User: Which surface does this minibinder cover on its target, a NADAR family protein from Paracoccaceae?

Target: MSDVRFHGANGQFGFLSNFSDHGFMHEGIRWATVEHFYQASKFNDPVSIINISQCETPALAKHLGGRTAGIRADWHDVRLSVMRTGVLLKFQQNKEIAEKLCKITGDIVEVSKDDAFWGAGIDGNGENNLGKILMEARQRICDQ

Starting binder: MSMTLSEAKAEIRERFKDLEIGSPEYREALAEFLRERNPGKSDEEIRRGVDAYVRYFQREARQ

Modelled complex:
């Protein structure tokens, strides 16, 4: 019924985080978290992709994805689509968190102070693209 | 070079199907394959990639 504000994978709404331990299959590959999928998708070479995908934690995947050379030239053009794909598959393939997502009827806001593109940003006026994508996933899954 | 993880997985599996996953021979062959397709990668990056593919295929074999 009410709006949800979340940050990080811990607590009541931690399942909304890209770091949550809710894996999925995409094109015959098992991905441990949305974060692994997102970070590996920055690259087109098999060495970078496998090294990121097999990181022990999503934090390591994020770190490695941020320091690996050779990011695909079109990354800024595709990163929204990549996030949409990963988020949708995560909830489609994990029924317990899909049910939790459907119980959220208000707006979903990722309250990262240092990320104005994915979250609310330092002043709360960020684009909240992760929150928007989560609400899009809710619409597709819960209206079925 | 442009290759998805799914494409790389399929090619590695087929090319090295006659070698035991993770054996010294498998690791050496996979390293050569990765070097040839990724000439800008350091030896450390290649070694990590070999280890990662071996873990991936071993985990998949266990279900």

Expert: It covers the target helix running through Pro46, Val47, Ile50, Asn51 and Gln54, the loop before it, and the nearby stretch from Glu27 to Trp31. All structures and binding effects here are computed rather than measured.

User: Binder Ser6 hydrogen-bonds to the backbone of target Glu27. Does p.Ser6Ala bind better or worse?

Expert: Neither; predicted binding is about the same. Alanine only grazes target Glu27 and Ile29, while binder Met3 loses its backbone bond to target Asn44 and binder Tyr53 its packing against target Pro46. The hydroxyl seems dispensable.

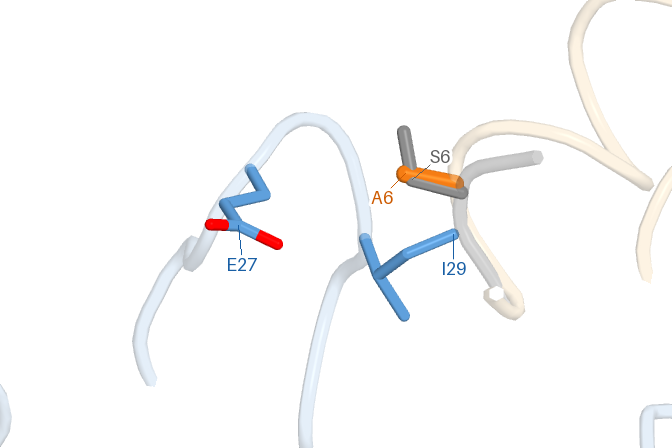
The p.Ser6Ala edit, with the old side chain gray, the new one orange, and target Glu27 and Ile29 blue. In every panel, a dashed line is a polar contact in that particular model; a bond that most other predictions lack is treated as absent in the text.

User: The backbone of binder Gly49, in helix 3, hydrogen-bonds to target Asn51. Would p.Gly49Val make a poorer binder?

Expert: Yes, a far poorer one is predicted, with no reliable bound arrangement. Branched valine is probably too bulky this close to the target helix.

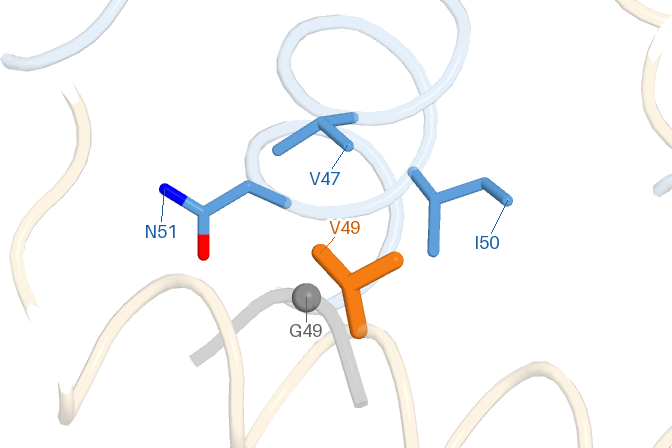
The p.Gly49Val edit with target Val47, Ile50 and Asn51.

User: How would p.Ser6Thr change the interaction, given serine's bond to target Glu27?

Expert: It likely wouldn't, by the prediction. Threonine also carries a hydroxyl and keeps that bond.

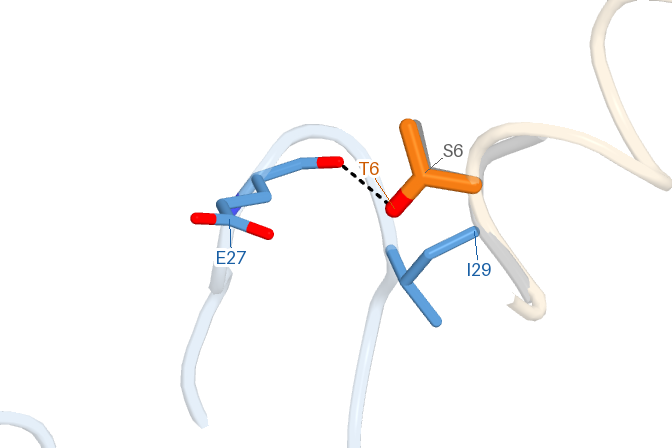
The p.Ser6Thr edit with target Glu27 and Ile29.

User: Binder Arg55, in helix 3, has no consistent target contact. Tell me what p.Arg55Tyr does to affinity.

Expert: It lowers predicted affinity sharply, leaving the binder's placement uncertain. The contacts don't explain this.

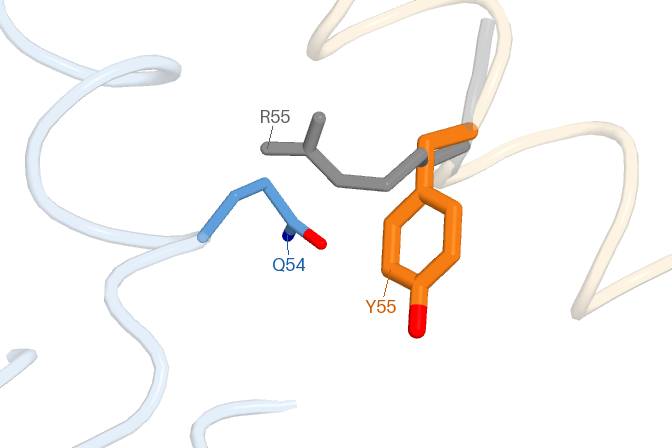
The p.Arg55Tyr edit with target Gln54.

User: Binder Arg48, in helix 3, brushes target Asn51. Is p.Arg48Lys better or worse?

Expert: Neither, as modelled. Lysine brushes the same residue, so one long, positive side chain apparently serves like the other.

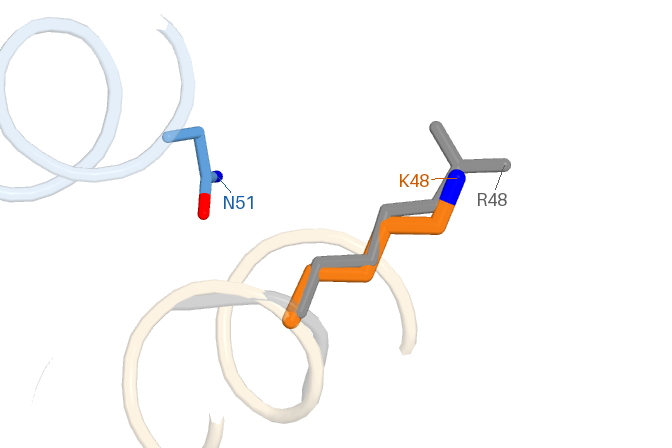
The p.Arg48Lys edit with target Asn51.

User: Binder Met1 lightly touches target Asn44 and Pro46. Suppose p.Met1Ser were present: would binding suffer?

Expert: No, it is expected to be about as good as before. Serine makes no lasting contact, suggesting that this terminal side chain contributes little.

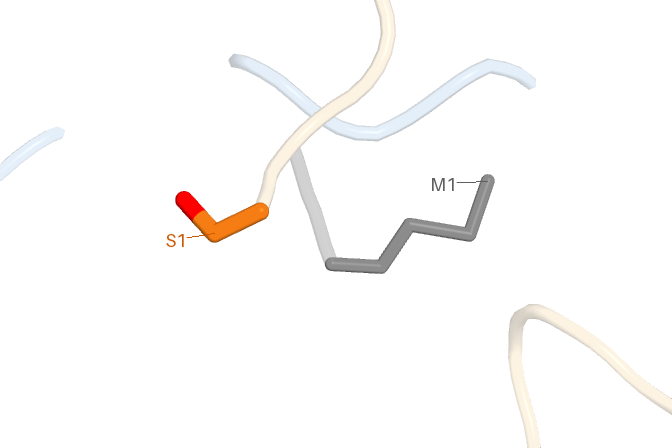
The p.Met1Ser edit, with the old binder laid onto the new pose and no target residue close enough to draw.

User: Binder Lys41, in a loop, forms a salt bridge with target Asp45, rests against Val47 and hydrogen-bonds to Ser48. How would p.Lys41Glu change things?

Expert: It would greatly weaken predicted binding, and no convincing complex emerges. Reversing the charge probably turns attraction to target Asp45 into repulsion.

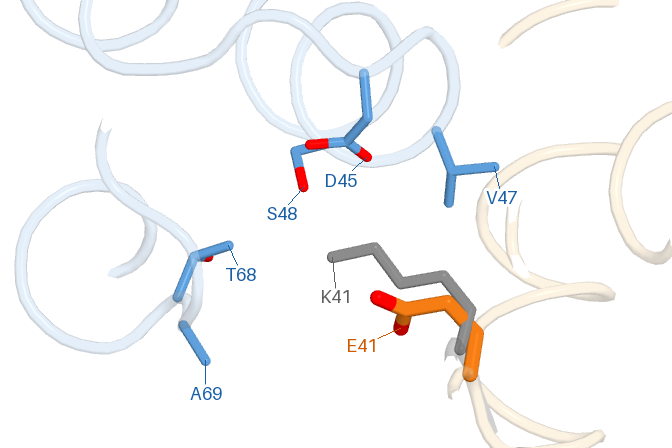
The p.Lys41Glu variant laid onto the earlier pose, with target Asp45, Val47 and Ser48.

User: Binder Leu5, in helix 1, nestles against target Ile29, Trp31 and Ile49. What does p.Leu5Tyr do to affinity?

Expert: It lowers computed affinity. Tyrosine keeps target Ile29 and Ile49 but trades Trp31 for Pro46 and Ile50. Binder Ala8 gains contact with target Pro46, while binder Met3, Ser6 and Lys9 lose hydrogen bonds to the target backbone. The larger ring may shift helix 1.

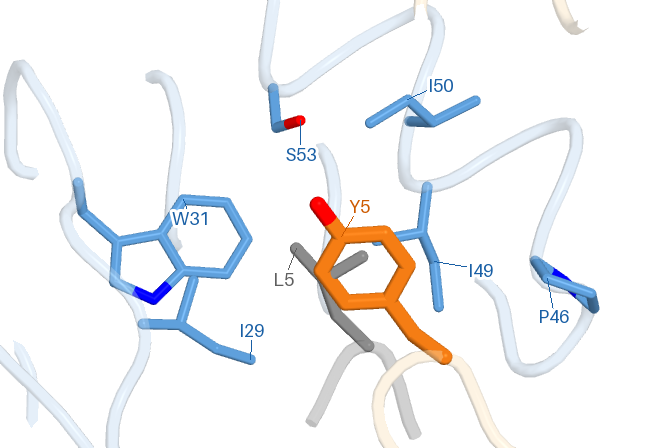
The p.Leu5Tyr edit with target Ile29, Trp31, Pro46, Ile49 and Ile50.

User: Binder Ser2, in the opening loop, just reaches target Asn44. Does p.Ser2Asp bind better or worse?

Expert: About the same in the prediction. Aspartate sits more snugly against that asparagine, apparently to little effect.

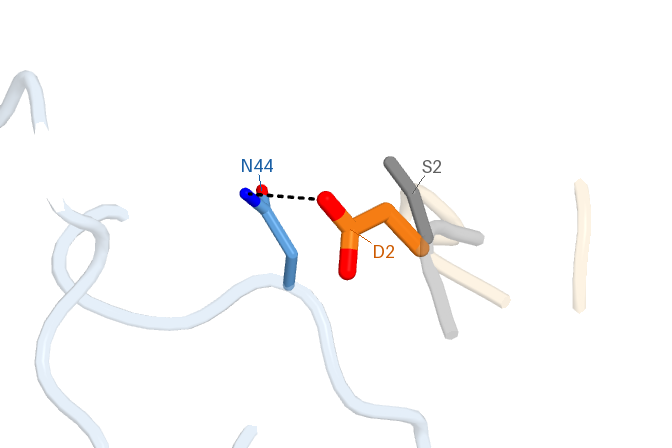
The p.Ser2Asp edit with target Asn44.

User: Binder Lys9, in helix 1, hydrogen-bonds to the backbone of target Gly28 and lies against Ile29. Would p.Lys9Gln make a poorer binder?

Expert: Yes, far poorer as modelled, with no dependable placement. Shorter, uncharged glutamine may be unable to reproduce those contacts.

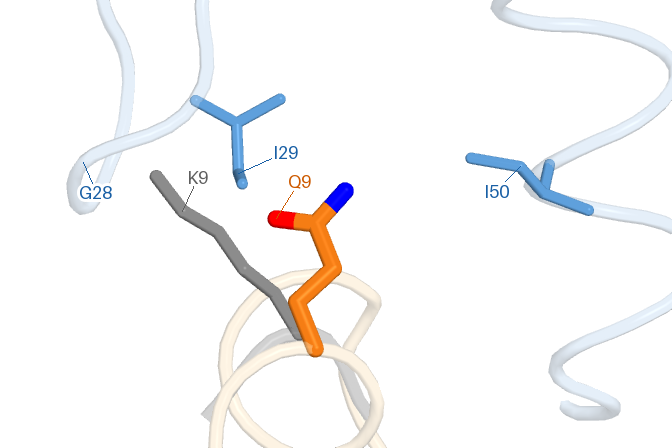
The p.Lys9Gln edit with target Gly28, Ile29 and Ile50.

User: How would p.Ser6Leu, replacing the serine bonded to target Glu27, change the interaction?

Expert: It is predicted to weaken it. Leucine only skims that glutamate. Binder Ser2, Thr4 and Ala8 gain contacts with target His26, Asn44 and Pro46 respectively, but binder Met3 loses its backbone bond. Since alanine is tolerated, bulk is a likelier cause than the missing hydroxyl.

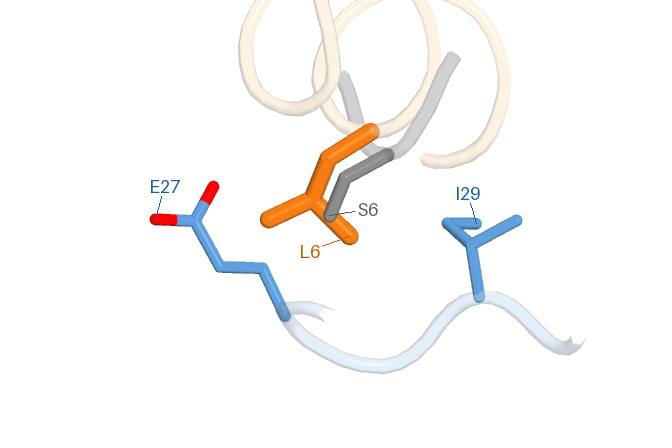
The p.Ser6Leu edit with target Glu27 and Ile29.

User: Binder Tyr53, in helix 3, presses against target Pro46 and Ile50 and hydrogen-bonds to the proline's backbone. What does p.Tyr53Arg do to affinity?

Expert: Predicted affinity falls steeply, and the bound arrangement becomes uncertain. Charged arginine probably suits this nonpolar patch much less than an aromatic ring does.

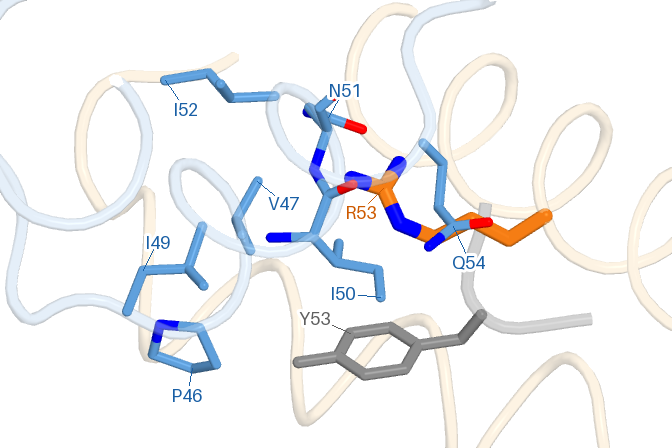
The p.Tyr53Arg variant laid onto the earlier pose, with target Pro46, Ile50 and their neighbours.

User: Back to binder Arg48 and its glancing contact with target Asn51. Is p.Arg48Met better or worse than the current lead, still the starting design?

Expert: Better; predicted binding improves, and this becomes the current lead. Methionine settles against target Asn51, although binder Met3 loses its backbone bond and binder Tyr56 its packing with target Ile50. An uncharged, flexible chain may fit here more readily than arginine or lysine.

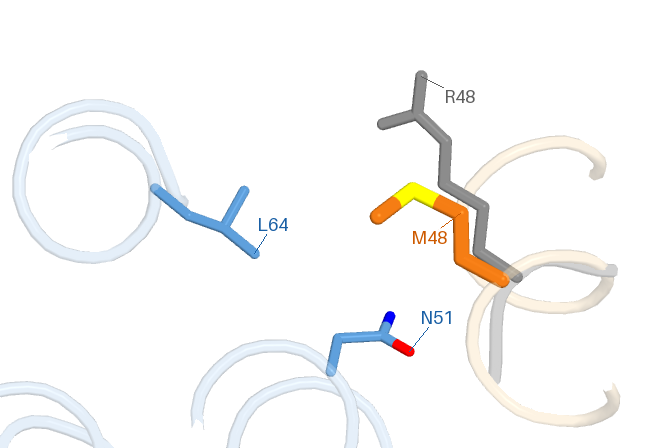
The p.Arg48Met edit with target Asn51 and Leu64.

User: In that lead, the backbone of binder Glu45, in helix 3, hydrogen-bonds to target Asn51. Would adding p.Glu45Phe make it poorer?

Expert: Yes, predicted binding drops, so the edit is left behind. Phenylalanine meets target Val47, Ser48 and Thr68, but binder Lys41 loses its salt bridge to target Asp45. That loss may outweigh the added packing.

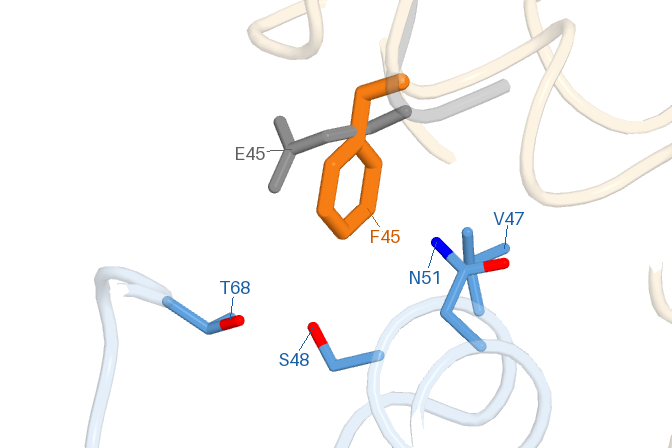
The p.Glu45Phe edit with target Val47, Ser48, Asn51 and Thr68.

User: Binder Tyr56, in helix 3, still leans on target Gln54. How would p.Tyr56Arg change the interaction?

Expert: It would weaken it greatly, according to the prediction, which yields no trustworthy complex. The ring may offer a flat packing surface that arginine cannot replace.

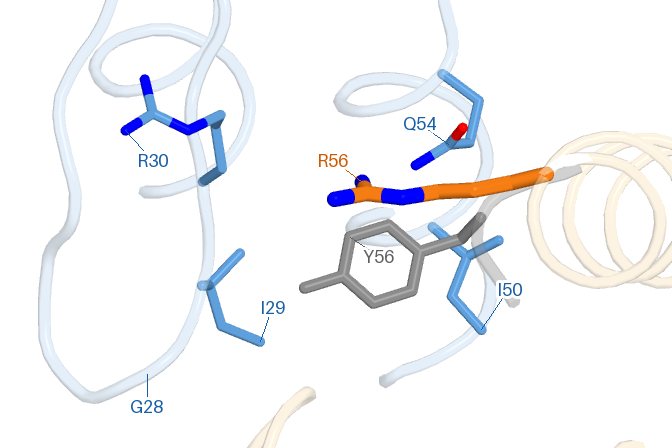
The p.Tyr56Arg edit with target Ile29, Arg30, Ile50 and Gln54.

User: This round returns to binder Gly49, whose backbone bonds to target Asn51. What does p.Gly49Ala do to affinity?

Expert: It raises predicted affinity greatly and joins p.Arg48Met in the current lead. Alanine keeps the bond and adds packing against target Val47, while binder Met3 regains its bond to target Asn44. A methyl group seems to fill a space too small for valine.

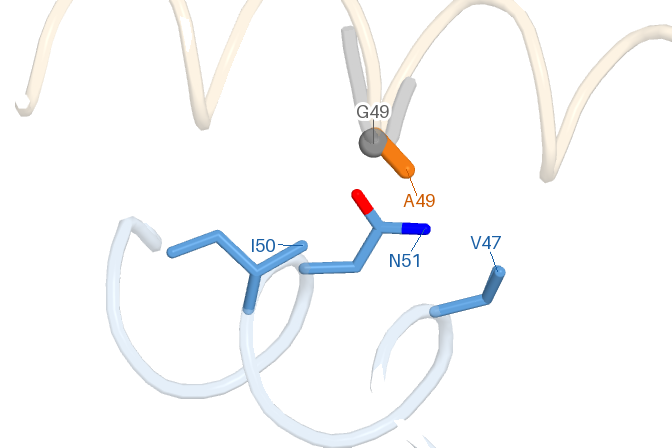
The p.Gly49Ala edit with target Val47, Ile50 and Asn51.

User: Binder Ala52, in helix 3, sits against target Ile50 and Gln54. Does p.Ala52Ser bind better or worse than the current lead?

Expert: Neither, as computed, so alanine stays. Serine keeps both contacts and adds a hydrogen bond to target Asn51, which perhaps only repays the cost of taking its hydroxyl out of water.

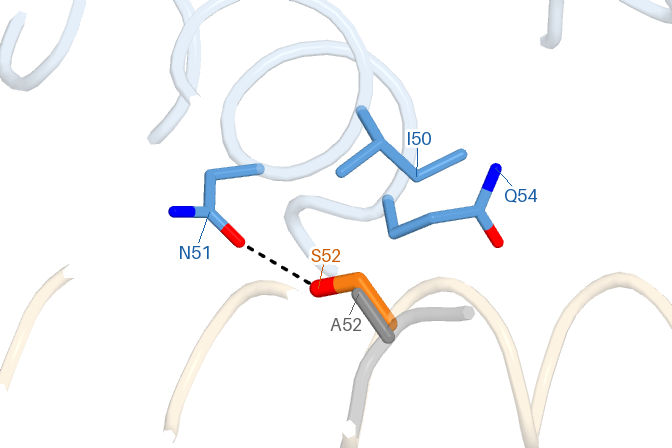
The p.Ala52Ser edit with target Ile50, Asn51 and Gln54.

User: Which design is best overall, and what does this target want?

Expert: The design carrying p.Arg48Met and p.Gly49Ala, predicted to bind far better than the start: MSMTLSEAKAEIRERFKDLEIGSPEYREALAEFLRERNPGKSDEEIRMAVDAYVRYFQREARQ

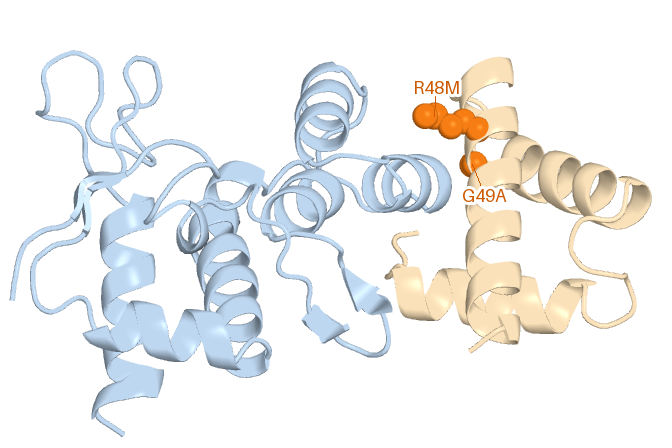
The whole final complex, with the target pale blue, the binder pale orange, and side chains that differ from the start as orange spheres.

The predictions favor a close fit of binder helix 3 against target Val47, Ile50 and Asn51: methionine at binder position 48, alanine at 49, a small residue at 52 and tyrosine at 53. They also favor binder Leu5 on the hydrophobic patch around target Trp31, and binder Lys41's positive charge beside target Asp45. Binder Leu34, Asn38 and Arg59 make contacts too, but remain untested.

Binder Lys9, Arg55 and Tyr56 look worth keeping: none is a main contact in the final complex, yet the one replacement tried at each sharply lowers predicted binding. Binder positions 1 and 2 appear more forgiving. The predictions argue against extra bulk at binder positions 5, 6 and 45, valine at 49, a negative charge at 41, and arginine in place of either interface tyrosine.